Researcher: The target is a PilZ domain-containing protein from Acidobacteriota, possibly just one domain of it.

Target sequence: MTKSRSQLDTSSKQGRQRRRFTRHRTDLPLTVTVLRQDGYVRLQGRCHEVAEAGLGGVISTALVSGEVVSLEFSIPDVSRPLVLRAVVRHRASFVHGFEFIGLSPEQRECILTFARPLPLVP

Starting minibinder: SKYEFFKSIDTKDDPDIRIIVEVVIRLYEKKGGYKGFTPEDKEFFDAVFDYLKKVKEEREKKKQ

The two are predicted to dock like this:
């Protein structure tokens, strides 16, 4: 079962999807704002996992994959909370994966600096 | 108590339920119980309890 289509339509070096980002264990309050039929709804949850490109969170209401949401959380020793946009990438029950979109360089550095000393998720 | 309920949940075959249970148990222990909860902590903790209670009820229905 060796390479059946390794060089055909996918010969582009950009054909690799994405690198897996290192995930770090964390535990922070998380607020999710999402648009619903009757306006914006704020949902409470907890962030249990963070990476350069996204985070994992338990939210008390199931979100839909593909939704764009606003994420808000506070990093210790940072006075202003981070407010980020993200896409719901996956959901199983109340466990959600979020992929950040439109991260500013400053927000990215803030997340990386926060995550670096935290325990790794296998 | 809701804390004891969470500790009793069987998570063997459901890694997502395990994450949920771990998150709420960690919250409770980190805060030193309900008296350490903010209103937001209590709202979240109680909502997860209501959810897992429904999950357990559904599991018991399927055993019938």
């Amino acid at each position: 079962m060796t390479k059946s289509r390794s060089q055909l339509d996918t010969s582009s070096k950009q054909g690799r999807q994405r690198r897996r980002f290192t995930r770090h264990r964390t535990d922070l309050p998380l607020t999710v704002t999402v648009l619903r039929q009757d306006g914006y709804v704020r949902l409470q949850g907890r962030c249990h996992e963070v990476a350069e490109a996204g985070l994992g969170g338990v939210i008390s209401t199931a979100l839909v994959s593909g939704e764009v949401v606003s994420l808000e959380f506070s990093i210790p020793d940072v006075s202003r909370p981070l407010v980020l946009r993200a896409v719901v990438r996956h959901r199983a029950s109340f466990v959600h994966g979020f992929e950040f979109i439109g991260l500013s360089p400053e927000q990215r550095e803030c997340i990386l600096t926060f995550a670096r000393p935290l325990p790794l998720v296998p | 108590s809701k804390y004891e309920f969470f500790k009793s949940i069987d998570t063997k075959d459901d890694p997502d339920i395990r994450i949920i249970v771990e998150v709420v148990i960690r919250l409770y222990e980190k805060k030193g119980g309900y008296k350490g909860f903010t209103p937001e902590d209590k709202e979240f903790f109680d909502a997860v309890f209501d959810y897992l209670k429904k999950v357990k009820e559904e599991r018991e229905k399927k055993k019938q």

Modeller: All structures and outcomes here are computed rather than measured, with changes in binding inferred from how a predicted complex is rated at its interface.

Researcher: What happens with L27V and K30R, both in the binder's second helix?

Modeller: The mutant ranks worse. One swap shortens a hydrophobic side chain and the other keeps a positive charge. Neither this mutant nor the start docks convincingly, so contacts can't explain the drop. The start remains the working design.

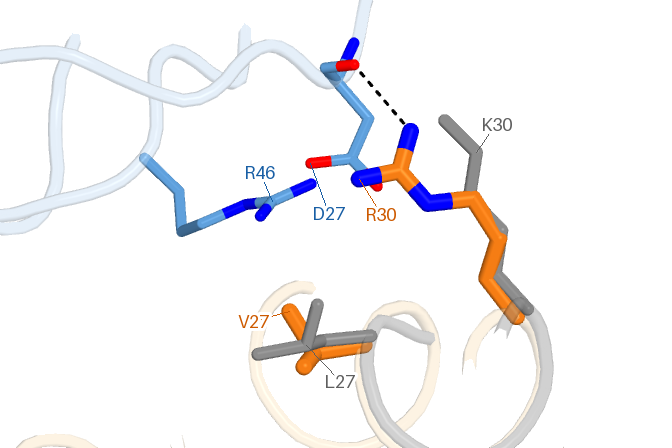
K30R and L27V near target Asp27 and Arg46, with old side chains in gray, new ones in orange and target residues in blue. Each close-up shows one of several predicted models, with close polar atoms joined by dashes; the text goes by what most predictions agree on, which may be fewer bonds.

Researcher: And E40R with D41E, in the third helix?

Modeller: That ranks far better and becomes the working design. A definite pose emerges, with binder Arg40 lying against target Gln44 and binder Glu41 forming a salt bridge to target Arg46. Glutamate reaches further than aspartate, which may make that pairing possible, but the swaps come together and neither can take sole credit.

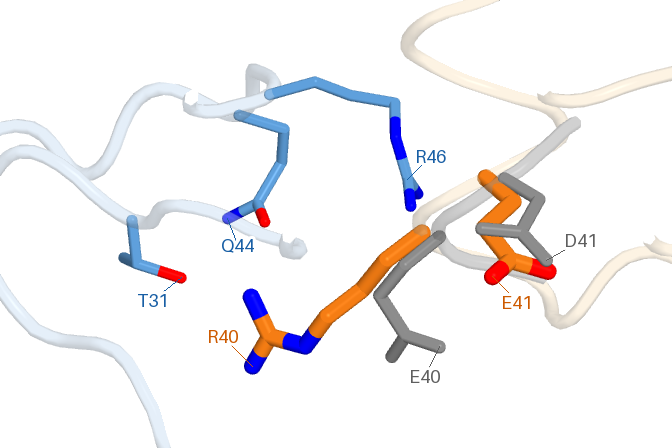
E40R and D41E with target Thr31, Gln44 and Arg46.

Researcher: How do L27D and F44L fare?

Modeller: They rank far worse, and the pose becomes unreliable. In the working design, binder Leu27 rests on target Arg46, while binder Phe44 covers the target's strand residues Gln44, Gly45, Arg46 and Val58. Aspartate gives up a nonpolar contact, and leucine lacks the ring's broad face. Either loss could be responsible.

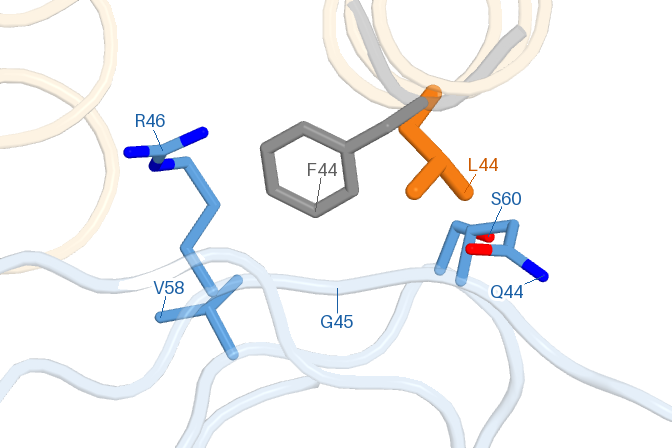
F44L overlaid on the earlier pose, with target Gln44, Gly45, Arg46, Val58 and Ser60.

Researcher: What about E41I with F44G?

Modeller: The ranking is far worse, with no dependable placement. Isoleucine can't reproduce binder Glu41's salt bridge to target Arg46, and glycine removes the neighbouring ring altogether. Glycine also tends to loosen a helix, so there are several plausible causes.

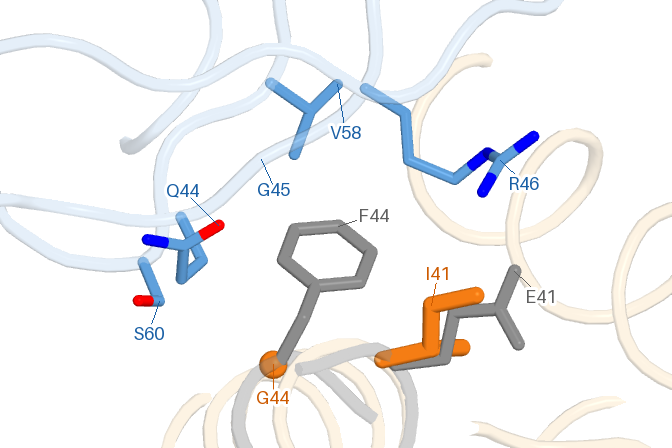
F44G and E41I overlaid on the earlier pose, with target Gln44, Gly45, Arg46, Val58 and Ser60.

Researcher: Suppose the swaps are D16M and Y51S.

Modeller: This mutant ranks far worse and no longer docks clearly. In the working design, binder Asp16 touches target Ala92, and binder Tyr51 hydrogen-bonds to target Ser93 while leaning on Phe94 in the same loop. Serine may be too short to stand in for tyrosine, though the methionine could equally be at fault.

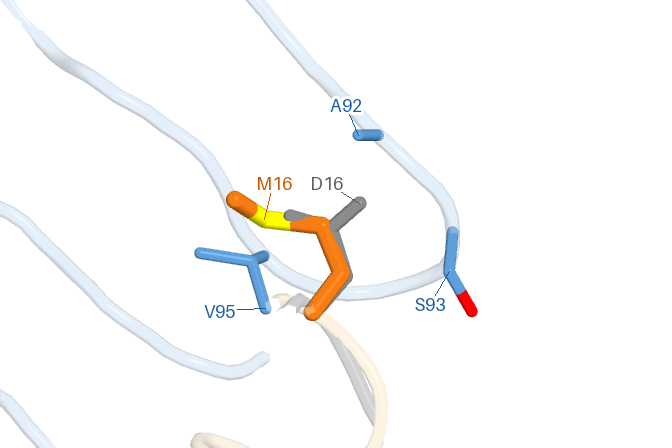
D16M beside target Ala92, Ser93 and Val95.

Researcher: What do I17V and E43Q do?

Modeller: They leave the ranking about level, so the working design stays. Binder Ile17 only grazes target Ser93, and the smaller valine makes no lasting contact. Binder residue 43 brushes target Gln44 whether charged or neutral. Both positions seem peripheral.

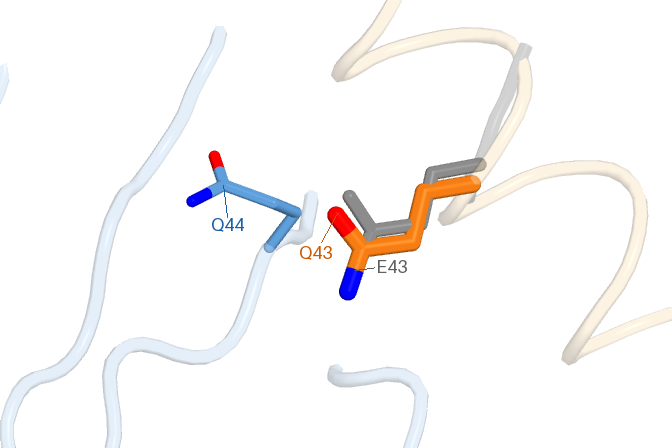
E43Q beside target Gln44.

Researcher: And I20K together with F44Y?

Modeller: Those rank far worse, leaving the binder's position uncertain. Binder Ile20 sits against target Val58, Phe94 and Val95, a hydrophobic patch where lysine's charge would probably be costly to bury. Tyrosine adds a hydroxyl to the ring over target Gly45, where there may be little room. The two effects can't be separated here.

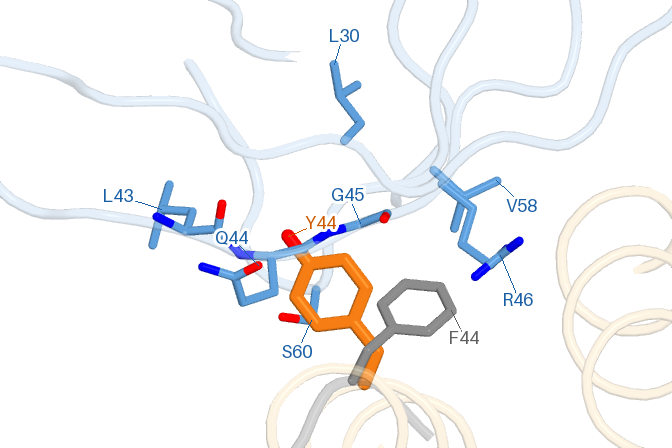
F44Y overlaid on the earlier pose, with target residues including Gln44, Gly45, Arg46 and Val58.

Researcher: How about I19N and V23Q?

Modeller: The pair ranks far worse, and the binder docks differently. Binder Ile19 normally meets target His48 and Val95, while binder Val23 meets target Arg46, His48 and Val58. The new amides hydrogen-bond to target backbone elsewhere, Asn19 at Ser65 and Gln23 at Gly66 and Val68. Those bonds apparently don't make up for the lost nonpolar packing.

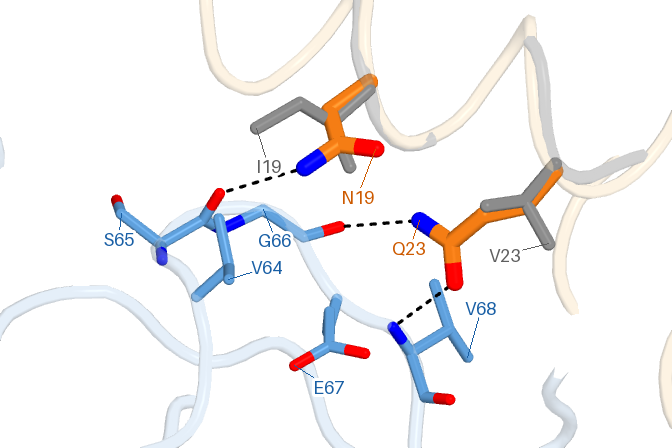
V23Q and I19N near target Ser65, Gly66, Glu67 and Val68, with the old binder overlaid on the mutant's pose.

Researcher: What comes of D16S with I19L?

Modeller: It ranks far worse, without a trustworthy pose. Serine removes the charge from the binder residue touching target Ala92, and leucine moves the branch point of the side chain facing target His48 and Val95. These are modest changes, and the contacts don't explain so large a fall.

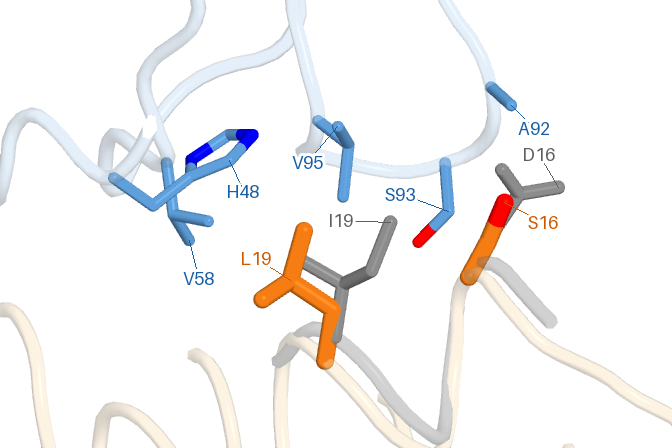
I19L and D16S with target His48, Val58, Ala92, Ser93 and Val95.

Researcher: And D16M paired with R40Y?

Modeller: Here the ranking is far worse, and the docking is unresolved. Binder Arg40's flexible chain, which lies on target Gln44, gives way to a stiff ring, and the binder residue beside target Ala92 loses its charge. Both mutants carrying Met16 fall sharply, which casts suspicion on it, but each has another swap.

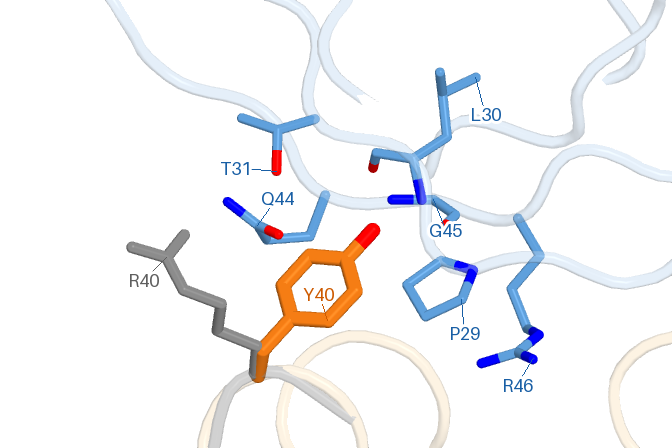
R40Y overlaid on the earlier pose, with target residues including Thr31, Gln44 and Arg46.

Researcher: What about I19L with Y51N?

Modeller: This one ranks better and is the new working design. Binder Leu19 keeps isoleucine's contacts with target His48 and Val95. Binder Asn51 still touches target Phe94, but hydrogen-bonds to the backbone of target Ser60, whereas tyrosine bonded to Ser93. Binder Glu43 also settles onto target Gln44, and binder Val48 onto target Ser60.

The shorter amide may let the third helix sit closer, although it isn't tested alone. Leucine is evidently acceptable at 19, which points toward Ser16, or that particular combination, in the earlier drop.

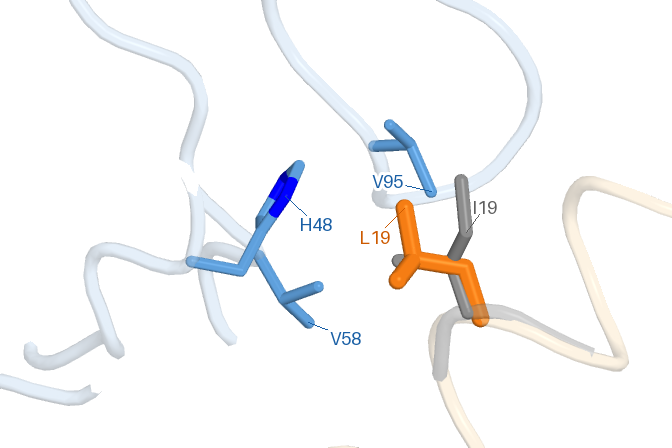
I19L with target His48, Val58 and Val95.

Researcher: How does the binder respond to I20L and A47P?

Modeller: Its rank hardly moves, and neither swap is kept. Binder Leu20 holds target Val58 but loses Phe94 and Val95. Proline, usually awkward in a helix, presses on target Ser60, which alanine only skimmed. Binder Val48 shifts from that serine to target Phe94, binder Asn51 loses its hydrogen bond, and binder Arg40 is no longer close to the like-charged target Arg42. Gains and losses may cancel.

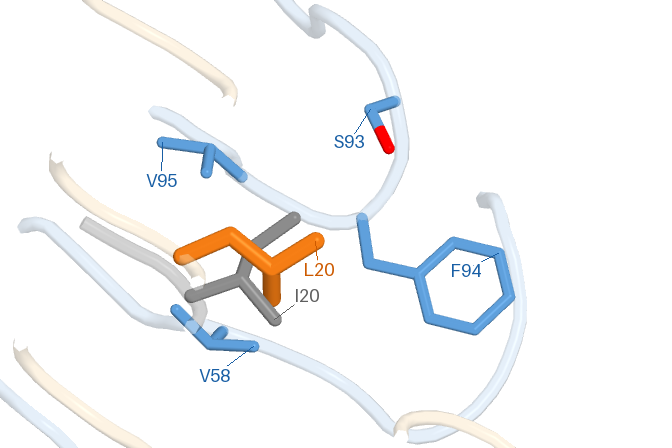
I20L with target Val58, Ser93, Phe94 and Val95.

Researcher: And I25V with V48M?

Modeller: The mutant ranks far better, so both swaps enter the working design. Binder residue 25 has no persistent target contact before or after. At binder position 48, valine touched only target Ser60, while methionine reaches Phe94 too. A long, flexible hydrophobic chain bridging those loops is the likelier explanation, though an indirect effect of Val25 remains possible.

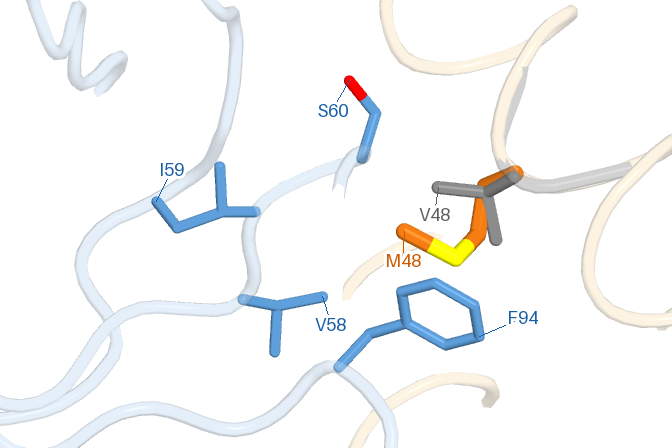
V48M with target Val58, Ile59, Ser60 and Phe94, the old binder overlaid on the mutant's pose.

Researcher: What is the effect of R18H and R40D?

Modeller: The ranking is essentially unchanged, and the working design stands. Binder residue 18 stays clear of the target. Binder Arg40 hydrogen-bonds to target Thr31 and lies on Gln44, but sits near the positive target Arg42. Aspartate keeps only the Gln44 contact, so relief from repulsion may offset the lost bond.

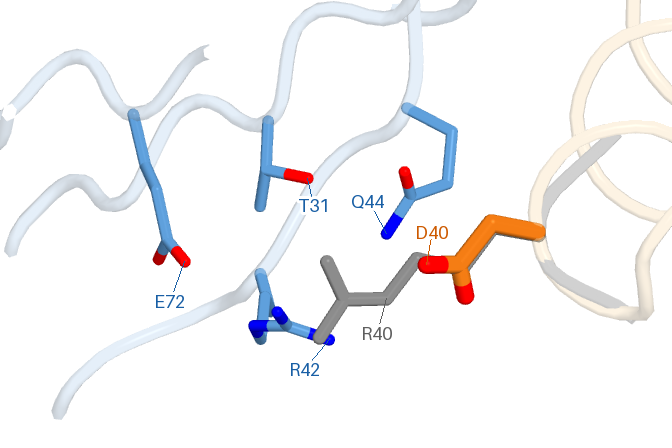
R40D with target Thr31, Arg42, Gln44 and Glu72.

Researcher: And L19F with R40E?

Modeller: They rank about the same and aren't adopted. Binder Phe19 adds target Val58 to its His48 and Val95 contacts, while binder Arg26 loses touch with target Asp27. Binder Glu40, like aspartate, retains just target Gln44. Since glutamate is the starting residue, this hints that D41E mattered more in the early gain, though the binder has changed since.

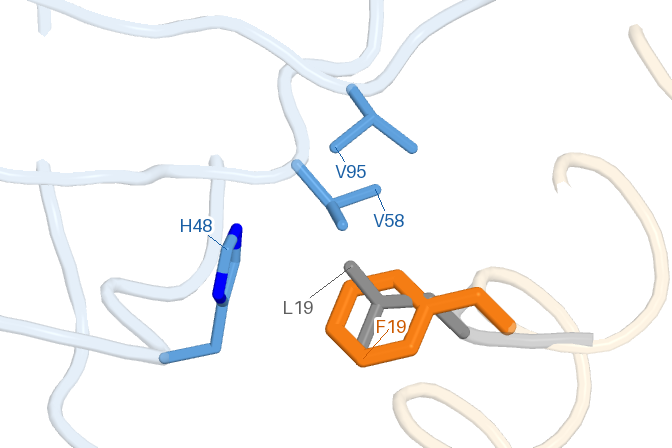
L19F with target His48, Val58 and Val95.

Researcher: Where do I17L and E22Y land?

Modeller: They rank roughly even with the working design, which is retained. Binder Leu17 loses isoleucine's faint touch on target Ser93, and binder residue 22 has no stable partner either way. Elsewhere, binder Arg26 gains a salt bridge to target Asp27, and binder Leu52 and Val55 reach target Phe94. Extra contacts don't necessarily raise the rank.

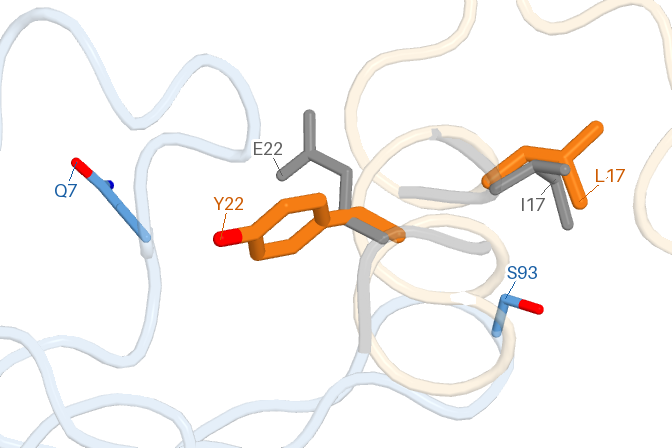
I17L and E22Y with target Gln7 and Ser93.

Researcher: What about D16Y and A47K?

Modeller: The rank holds about steady, so these aren't carried forward. Binder Tyr16 keeps aspartate's contact with target Ala92 and adds Val95. Binder Lys47 lies more firmly on target Ser60 than alanine does and hydrogen-bonds to target Thr61. A negative charge at 16 therefore isn't essential, at least in this combination.

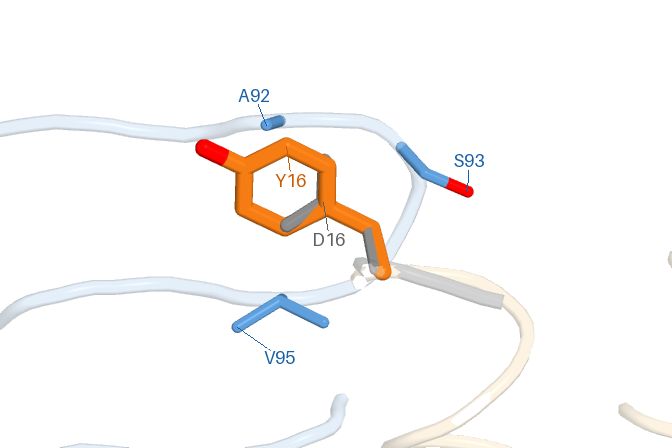
D16Y with target Ala92, Ser93 and Val95.

Researcher: And D16L with F44Y?

Modeller: That mutant ranks far worse, and its pose shifts. Binder Leu16 contacts target Tyr40 instead of Ala92, and binder Tyr44 keeps none of phenylalanine's contacts. Binder Ile20 leaves target Phe94, binder Arg40 loses its bond to target Thr31, and the salt bridge from binder Glu41 to target Arg46 breaks. Both mutants with Tyr44 drop steeply, suggesting the hydroxyl fits poorly, though Leu16 may contribute. The working design stays.

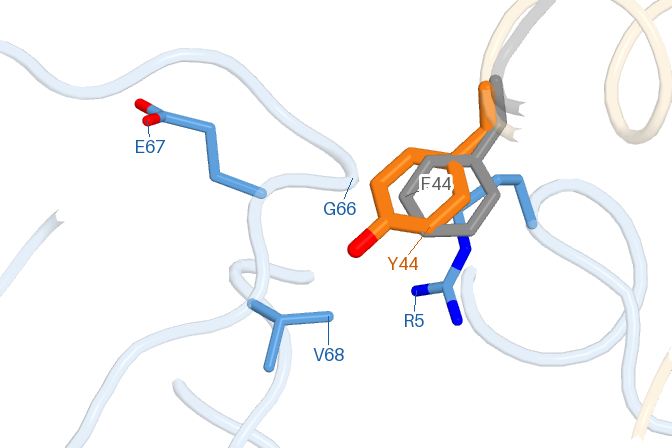
F44Y with target Arg5, Gly66, Glu67 and Val68, the old binder overlaid on the mutant's pose.

Researcher: Which design comes out best overall?

Modeller: The one carrying I19L, I25V, E40R, D41E, V48M and Y51N. It ranks far better than the start and has a confidently predicted interface, though whether it really binds is unknown.

Final sequence: SKYEFFKSIDTKDDPDIRLIVEVVVRLYEKKGGYKGFTPREKEFFDAMFDNLKKVKEEREKKKQ

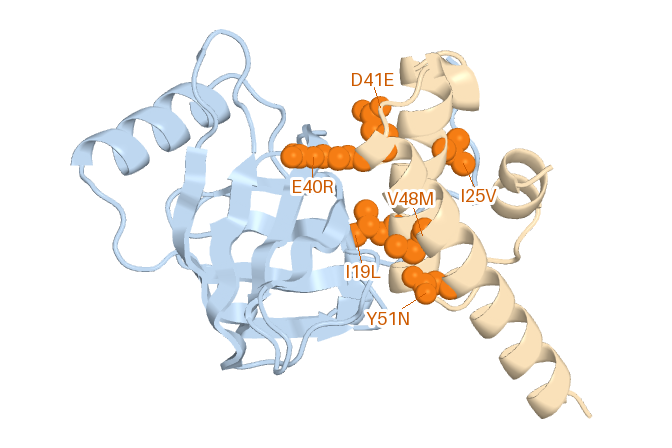
The whole final complex, with the target pale blue, the binder pale orange and side chains that differ from the start as orange spheres.

Researcher: What does this target want from a binder?

Modeller: The predictions favor nonpolar side chains from two helices covering its strands and adjoining loops. On the binder, that means phenylalanine at 44 over target Gly45 and Val58, hydrophobic residues at 19, 20 and 23 around target His48, Val58 and Val95, leucine at 27 against target Arg46, and methionine at 48 spanning target Ser60 and Phe94.

Among polar contacts, they favor binder Glu41 paired with target Arg46, and binder Asn51 bonded to the target's Ser60 backbone. The final design also pairs binder Lys30 with target Asp27, albeit near the like-charged target Arg46. Binder positions 17, 18, 22, 43 and 47 look tolerant, and 40 accepts either charge.

The predictions argue against replacing binder Phe44, even with tyrosine, and against polar or charged residues at 19, 20, 23 and 27. Binder position 16 calls for care, since tyrosine is tolerated but methionine, serine and leucine all appear in steep drops. Every mutant pairs two swaps, so each of these preferences is an inference.